# Nanobody variants against an anti-sigma factor antagonist

Target, an anti-sigma factor antagonist from the Terrabacteria group: MTEATATMDVRNVSQTASVIDIKGDLTADSEDVLMAAYGKAAGERTRAIVLNFSGLQYMNSGGIGLLVTMLVRATRQGQRLLAFGLSEHYRQIFELTSLDEAVEIHEGEHDALAAGGAA

Starting nanobody, numbered sequentially along the chain: EVQLVESGGGVVQPGGSLRLSCAASGFTDGILTMMWYRQAAGIERELIASIVFGGLIRYVDSVKGRFTISRDNSENTMYLQMNSLRAEDTGLYYCASLVLRDGERNPPEYLYWGQGTLVTVSS

The two are predicted to dock like this:
């Protein structure tokens, strides 16, 4: 059994919006942790899932690939992905990959939740 | 040694089709994104299509509905199917790949380029 280096806490802010607080290292080894967090965040009426990267220490190509997998699932479920707390380095990587066109990047939690239609 | 090799360029009439290929070899880190850029004479390179590991595909508006990016299930070849070609699609088409080097705290990104394949759309 592999211990994931990332932890992900889910906060269901409303019936339509959830926040996933990501801490540590997001790599391919984080698949089970990330998908469990998605399962907790994605309720029947969920329309927005906000990723909090403020506690992220490290993310590699495997971790970004997992985020893309989650994005595809969320899109099929009618759920928007939003993000805040990305470092300048990882924000640049999102821009280079055009992930910033699919994941709405905001300056903070309040801004991301407001954009996602939550109060 | 990392290499990206494009092929499939050529001369085609307006309304025609071409299929470009990009074969990647020598990568020791996983390729995060493969991309097609094009460069018309006197203009800077523009990104026209990308496919991110995990399946996210993006196009610029000017090619949307006409061009289709795909990857081989063996993962090291990318294609660009170009339909309904127009004179303004003429240019040098480059394959690019974005790789993050694993093992560093802020993994540096590396962008690798092919040599390009020429597409000419003329009557």
């Amino acid at each position: 059994m592999t211990e994931a280096t990332a932890t992900m806490d889910v906060r269901n802010v409303s019936q339509t919006a959830s926040v996933i607080d990501i801490k540590g290292d997001l790599t391919a080894d984080s698949e089970d942790v990330l998908m469990a967090a998605y399962g907790k965040a994605a309720g029947e009426r969920t329309r927005a899932i906000v990723l909090n990267f403020s506690g992220l220490q490290y993310m590699n190509s495997g971790g970004i690939g997992l985020l893309v997998t989650m994005l595809v699932r969320a899109t099929r479920q009618g759920q928007r992905l939003l993000a805040f707390g990305l470092s300048e380095h990882y924000r640049q990587i999102f821009e280079l990959t055009s992930l910033d066109e699919a994941v709405e990047i905001h300056e903070g939690e309040h801004d991301a939740l407001a954009a996602g239609g939550a109060a | 040694e990392v290499q990206l090799v494009e092929s499939g360029g050529g001369v085609v009439q307006p309304g025609g089709s071409l299929r470009l290929s990009c074969a990647a070899s020598g990568f020791t880190d996983g390729i995060l994104t493969m991309m097609w850029y094009r460069q018309a004479a006197g203009i800077e390179r523009e990104l026209i299509a990308s496919i991110v590991f995990g399946g996210l595909i993006r196009y610029v508006d000017s090619v949307k509905g006409r061009f289709t990016i795909s990857r081989d299930n063996s993962e090291n070849t990318m294609y660009l199917q170009m339909n309904s070609l127009r004179a303004e699609d003429t240019g040098l088409y480059y394959c690019a790949s974005l790789v993050l080097r694993d093992g560093e705290r802020n993994p540096p990104e590396y962008l690798y380029w092919g040599q390009g394949t020429l597409v000419t759309v003329s009557s």

All structures and outcomes here were computed rather than measured, and real binding may differ.

Trial 1. Introduced into the starting nanobody, R105->N and N106->K were a predicted setback for binding. In CDR3, R105 had hydrogen-bonded to target Q57 and, through its backbone, to target Y90, while N106 lay against target H89. The variant could not be placed reliably, so its contacts were unknown, though the shorter asparagine may have lacked arginine's reach. The starting design remained the baseline.

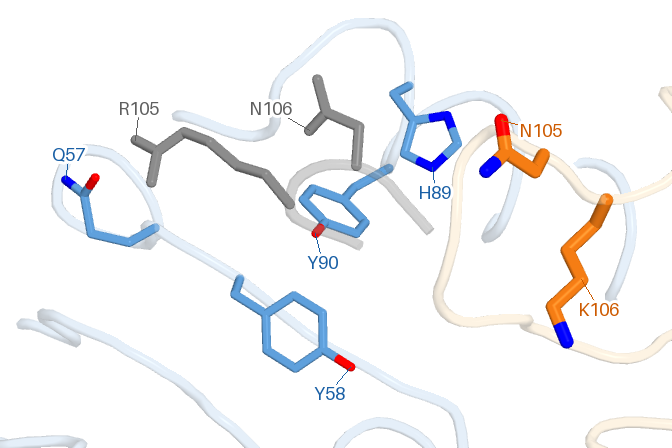
R105->N and N106->K laid onto the earlier pose near target Q57, Y58, H89 and Y90, with old side chains gray, new ones orange and target residues blue. In every panel, a dashed line is a polar contact in that particular model; a bond that most other predictions lack is treated as absent in the text.

Trial 2. The G30->V, L32->Y and M35->F variant was predicted to bind worse than the baseline. Of these CDR1 residues, L32 had been the most engaged, resting on target S61, I64 and T97. G30 had only grazed target S61, and M35 had no consistent contact. No dependable pose emerged. Tyrosine may have been too bulky for the leucine's site, but its effect was not isolated.

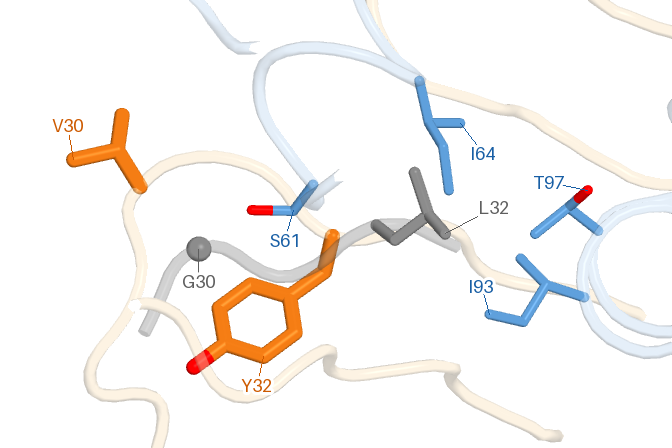
L32->Y and G30->V with target S61, I64, I93 and T97.

Trial 3. According to the structural model, G54->Y, R58->V and R105->W decreased binding and left the pose uncertain. Valine could not reproduce binder R58's salt bridge to target E101 or its hydrogen bond to that residue's backbone. Tyrosine added bulk where binder G54 had skimmed the target helix around G65 and V68, and tryptophan replaced the arginine bonded to target Q57. Any of these could have contributed.

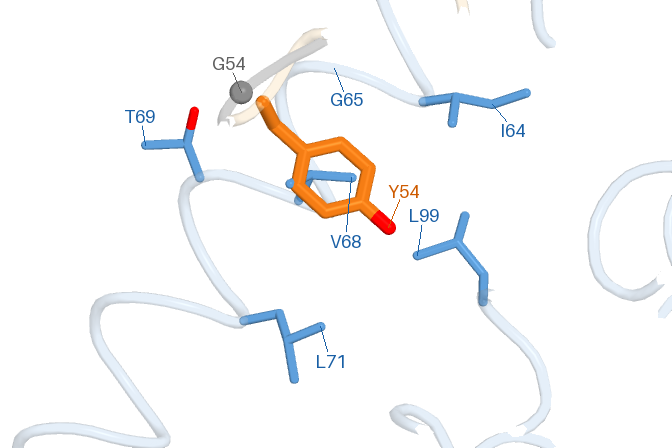
G54->Y laid onto the earlier pose, beside target residues including G65, V68 and T69.

Trial 4. Owing to L100->T and N106->T, the complex was predicted to weaken. Binder L100 had sat against target N60, S61 and I93, and binder N106 against target H89. The new contacts could not be established, but a short, polar threonine at position 100 would plausibly cover less of that surface.

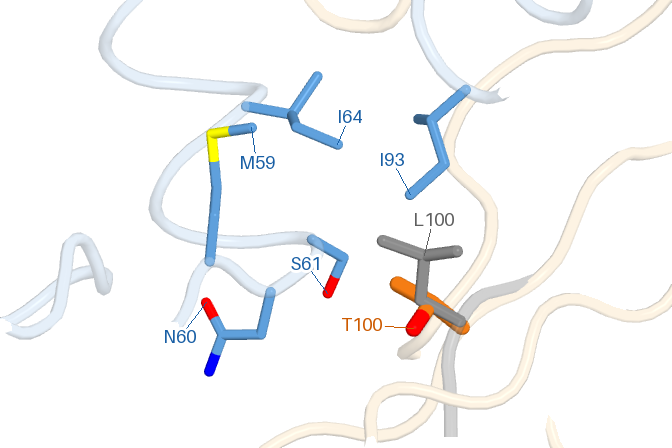
L100->T with target M59, N60, S61, I64 and I93.

Trial 5. With L100->I and G103->L swapped in, the nanobody ended up a weaker predicted binder, with no well-defined pose. Isoleucine kept position 100 hydrophobic but moved the branch next to the backbone. Binder G103 had made a backbone hydrogen bond to target Y58, which may have depended on a loop shape that glycine adopts more easily than leucine.

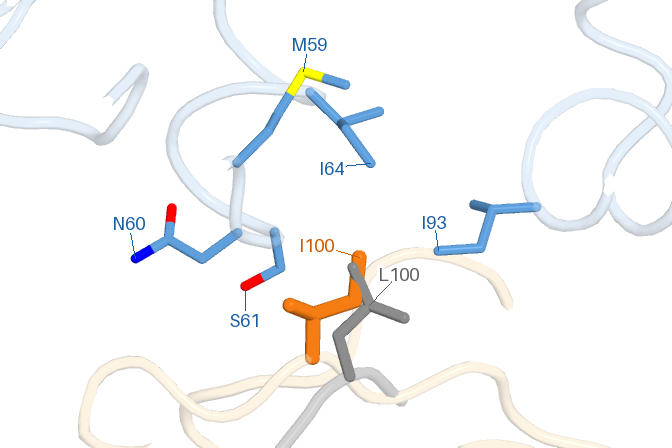
L100->I beside target M59, N60, S61, I64 and I93.

Trial 6. Predicted binding after F53->I was better than that of the baseline. Both side chains at this CDR2 position lay against target G65, and the only listed change elsewhere was that binder L100 left target S61, so the contacts did not explain the gain. Glycine exposes a helix's backbone, and a compact aliphatic group may have fitted there better than a ring. This variant became the baseline.

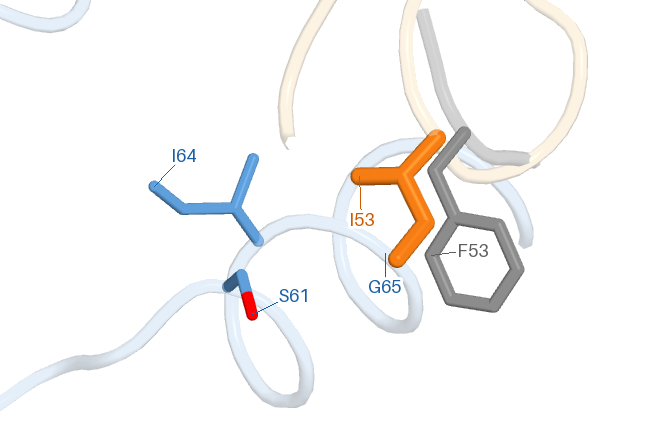
F53->I with target S61, I64 and G65.

Trial 7. Introduced together, G30->Y, G103->A and R105->E were a large setback for predicted binding. In the baseline, binder R105 formed a salt bridge with target D25 alongside its bonds to target Q57 and Y90, so glutamate probably set like charges against each other. The nanobody also lost glycines beside target S61 and Y58. Without a trustworthy pose or single mutations, the causes could not be separated.

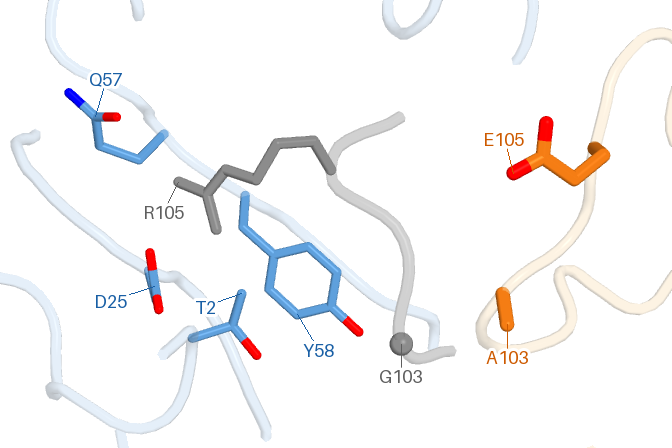
R105->E and G103->A laid onto the earlier pose, with target T2, D25, Q57 and Y58.

Trial 8. The L100->M, E104->G and L111->Y variant bound the target better in the model. Binder M100 kept leucine's contact with target N60 and exchanged target I93 for I64. Binder G104 lightly touched target Y58, M59, H89 and Y90, where glutamate had brushed only Y58, and binder Y111 newly grazed target L96. Elsewhere, binder D29 gained a backbone hydrogen bond to target S61 and binder E109 met target I93, while binder D102 and P107 lost their packing against target N60 and Y90, respectively. Flexible methionine and glycine may have let CDR3 settle more comfortably. All three mutations were carried forward.

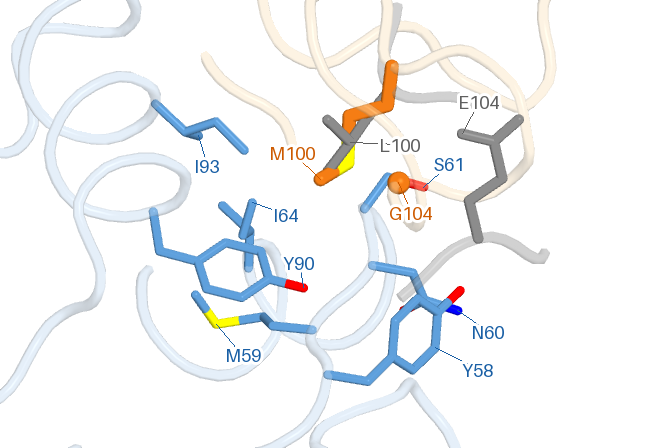
L100->M and E104->G among target residues including Y58, N60, I64 and Y90.

Trial 9. According to the model, I53->L, R105->N and P107->G decreased binding. Binder L53 kept isoleucine's contacts with target S61 and G65, and binder N105 stayed against target Y58 while adding a hydrogen bond to the backbone of target Q57. However, binder G107 scarcely reached target H89, where proline had rested. Binder L56 gained target L99, but the bond from binder D29 to target S61 disappeared. Losing proline's rigidity may have loosened CDR3.

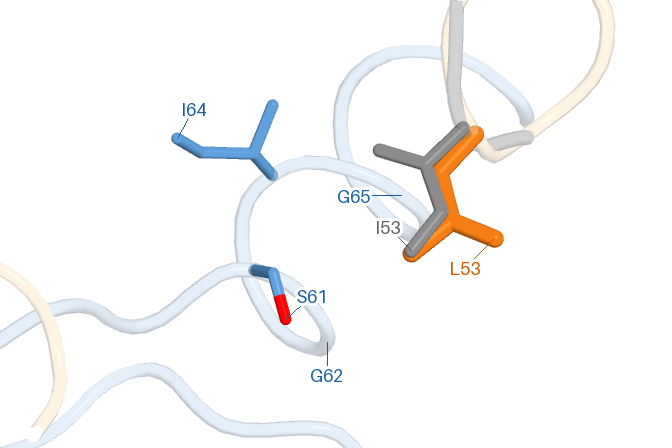
I53->L with target S61, G62, I64 and G65.

Trial 10. Owing to I53->L, G103->Y and G104->A, the modelled complex weakened greatly. Binder Y103 lost glycine's backbone hydrogen bond to target Y58, and A104 retained only a glancing contact with that same residue. Binder L53 held target G65 but not S61. Binder D29 and L98 also let go of target S61 and L96, although binder L56 gained target L99. Adding side chains at both glycines may have distorted the CDR3 turn.

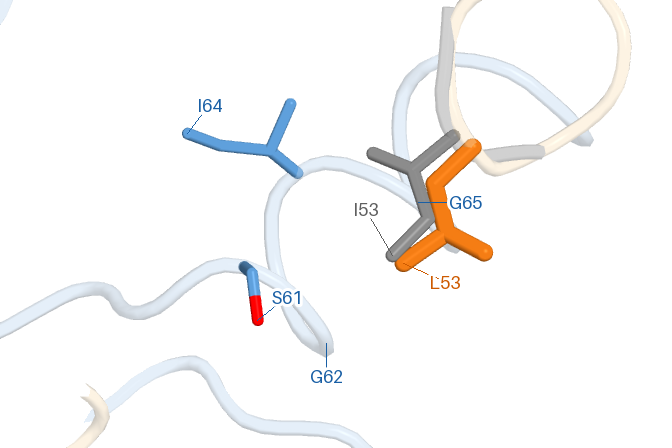
I53->L beside target S61, G62, I64 and G65.

Trial 11. With L32->H, L98->Y and G103->T swapped in, the nanobody was expected to be a far weaker binder. Binder L32 had nestled against target S61, I64 and T97, and binder L98 against target L96. More polar rings may have suited these largely aliphatic surfaces poorly, and threonine may have disturbed binder G103's backbone bond to target Y58. The pose was too uncertain to check either idea.

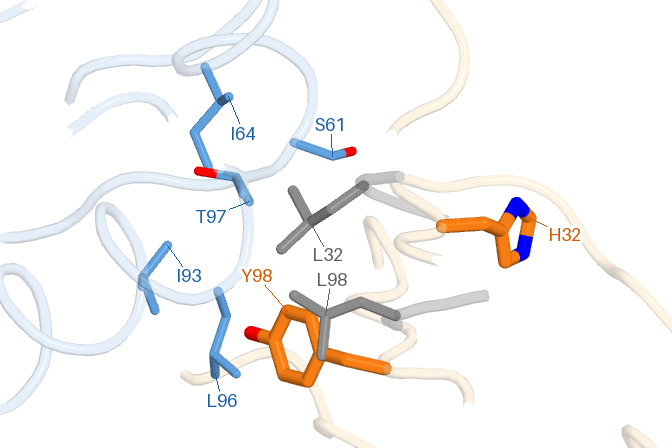
L98->Y and L32->H with target S61, I64, I93, L96 and T97.

Trial 12. Computed binding after L32->I, L98->F and M100->D was far worse than that of the baseline, and no reliable pose was found. Binder M100 had lain against target N60 and I64, where partly burying an aspartate would probably be costly. The other mutations kept hydrophobic character but altered the shapes presented to target I64, T97 and L96.

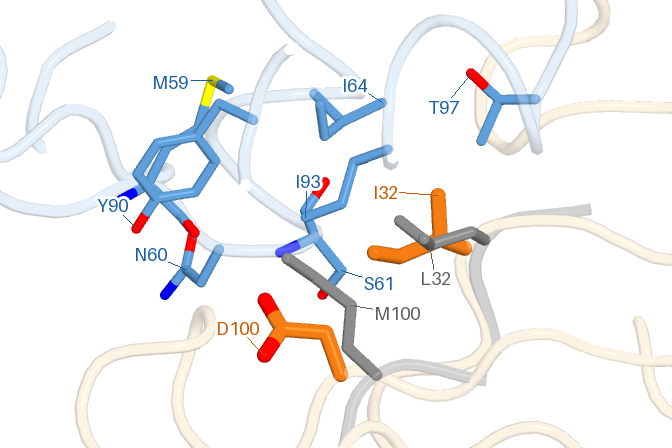
M100->D and L32->I among target residues including N60, S61, I64 and T97.

Trial 13. Introduced into the baseline, L32->F and Y111->L were a severe predicted setback, leaving the nanobody's placement unresolved. Binder Y111 had only brushed target L96, and earlier baselines had accommodated leucine there. Crowding by phenylalanine at binder L32's site, between target S61, I64 and T97, therefore seemed the likelier cause, although it was not tested alone.

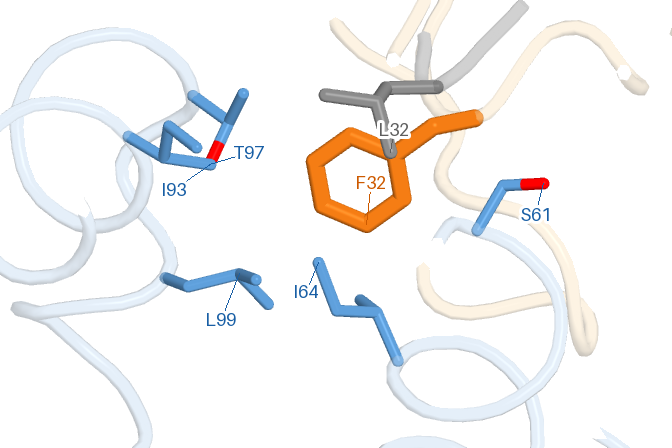
L32->F with target S61, I64, I93, T97 and L99.

Trial 14. The Y111->D variant was predicted to bind the target worse. Aspartate lost tyrosine's light contact with target L96. Binder D29, L32 and E109 also parted from target S61, I64 and I93, respectively, while binder P108 picked up target I93 and L96. These scattered changes suggested that position 111 helped position the loops despite touching little of the target itself.

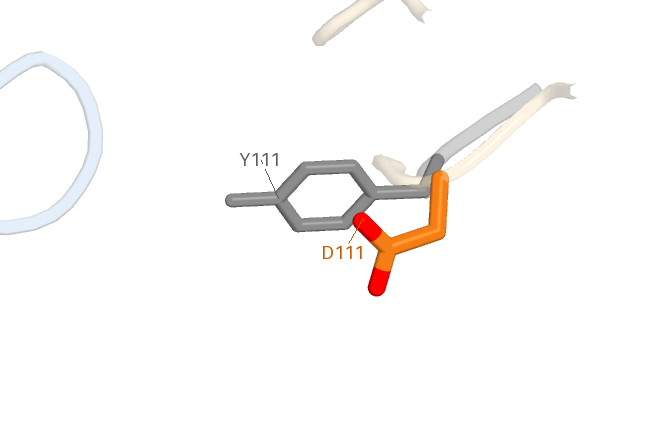
Y111->D, with the old binder laid onto the new pose and no target residue close enough to draw.

Trial 15. According to the structural model, G104->D decreased binding. Glycine had lightly touched target Y58, M59, H89 and Y90, whereas aspartate brushed only Y58. Binder M100 lost target I64, and binder D102 regained target N60. Glutamate and alanine at position 104 had shown the same narrow contact, suggesting that having a side chain at all, regardless of charge, limited the loop's approach.

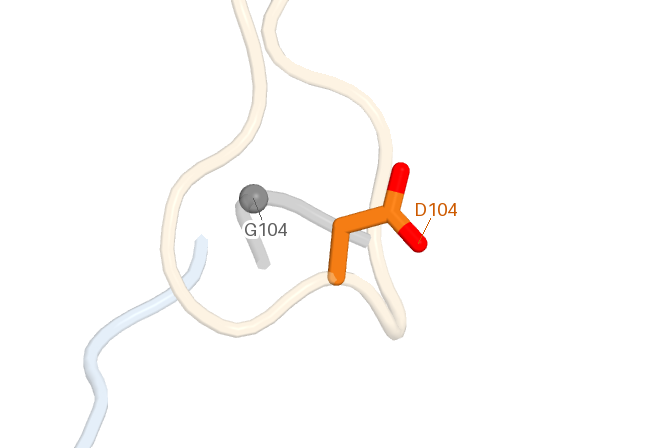
G104->D, with the old binder laid onto the new pose and no target residue near enough to show.

Trial 16. Owing to L32->F and L56->I, the complex was expected to weaken sharply, and its geometry could not be assigned. Binder L56 had only skirted target V68, L71 and L99, whereas binder L32 had been seated against target S61, I64 and T97. A second large loss with F32, this time with a different companion mutation, supported the inference that the site had little room for a ring.

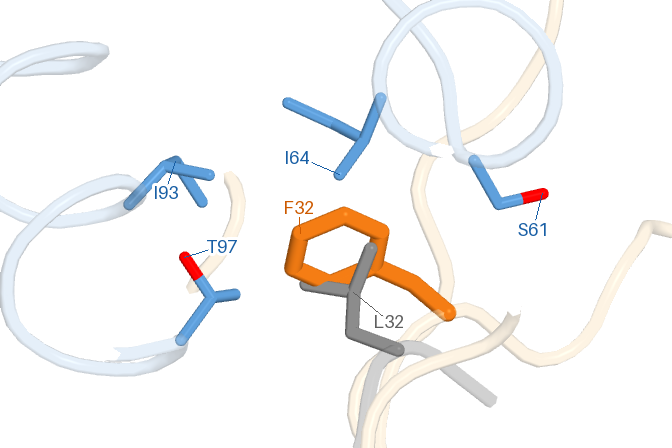
L32->F beside target S61, I64, I93 and T97.

Trial 17. With N106->L and E109->T swapped in, the nanobody ended up a stronger predicted binder. Binder L106 settled against target H89, which asparagine had only grazed in the baseline. Binder T109 kept the contact with target I93 but gave up glutamate's hydrogen bond and packing with H89, and binder M100 lost target I64. Nonpolar contact with the histidine ring may have outweighed those losses, though neither mutation was tested alone. Both were carried forward.

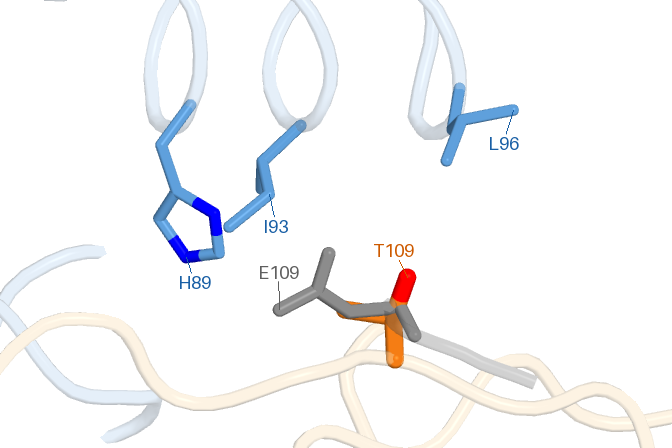
E109->T with target H89, I93 and L96.

The best design overall came from trial 17 and carried F53->I, L100->M, E104->G, N106->L, E109->T and L111->Y. It was predicted to bind far better than the start, with a confidently modelled interface.

Final nanobody: EVQLVESGGGVVQPGGSLRLSCAASGFTDGILTMMWYRQAAGIERELIASIVIGGLIRYVDSVKGRFTISRDNSENTMYLQMNSLRAEDTGLYYCASLVMRDGGRLPPTYYYWGQGTLVTVSS

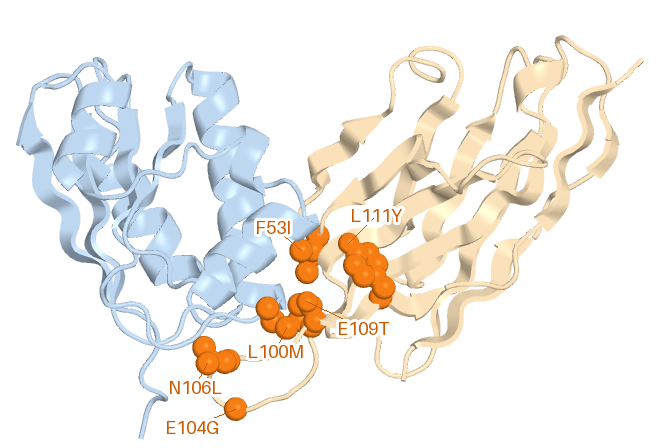
The whole final complex, with the target pale blue, the binder pale orange and side chains that differ from the start as orange spheres.

Against the target's helices, the predictions favored aliphatic side chains of the appropriate shape: binder L32 against target S61, I64 and T97, binder I53 against target S61 and G65, and binder L98 against target L96. In CDR3 they also favored a flexible M100 beside target N60, a nonpolar L106 on target H89 and a small T109 on target I93. Of the retained mutations, only F53->I was introduced alone, although single replacements also supported binder G104 and Y111 over aspartate.

The favored polar contacts were salt bridges from binder R58 and R105 to target E101 and D25, with R105 also lying along target Q57 and Y58. Backbone hydrogen bonds joined binder D29, R105 and P107 to target S61, Y90 and H89, respectively. Binder G103, G104 and P107 appeared to give CDR3 the shape that suited this surface.

On evidence drawn mostly from combined mutations, the predictions argued against rings or altered branching at binder position 32, rings at 98, short polar residues at 100, side chains at 103 or 104, aspartate at 111, and replacing either interface arginine. They favored snug aliphatic packing, positive charges facing the target's acidic residues, and a glycine-rich turn beside target Y58.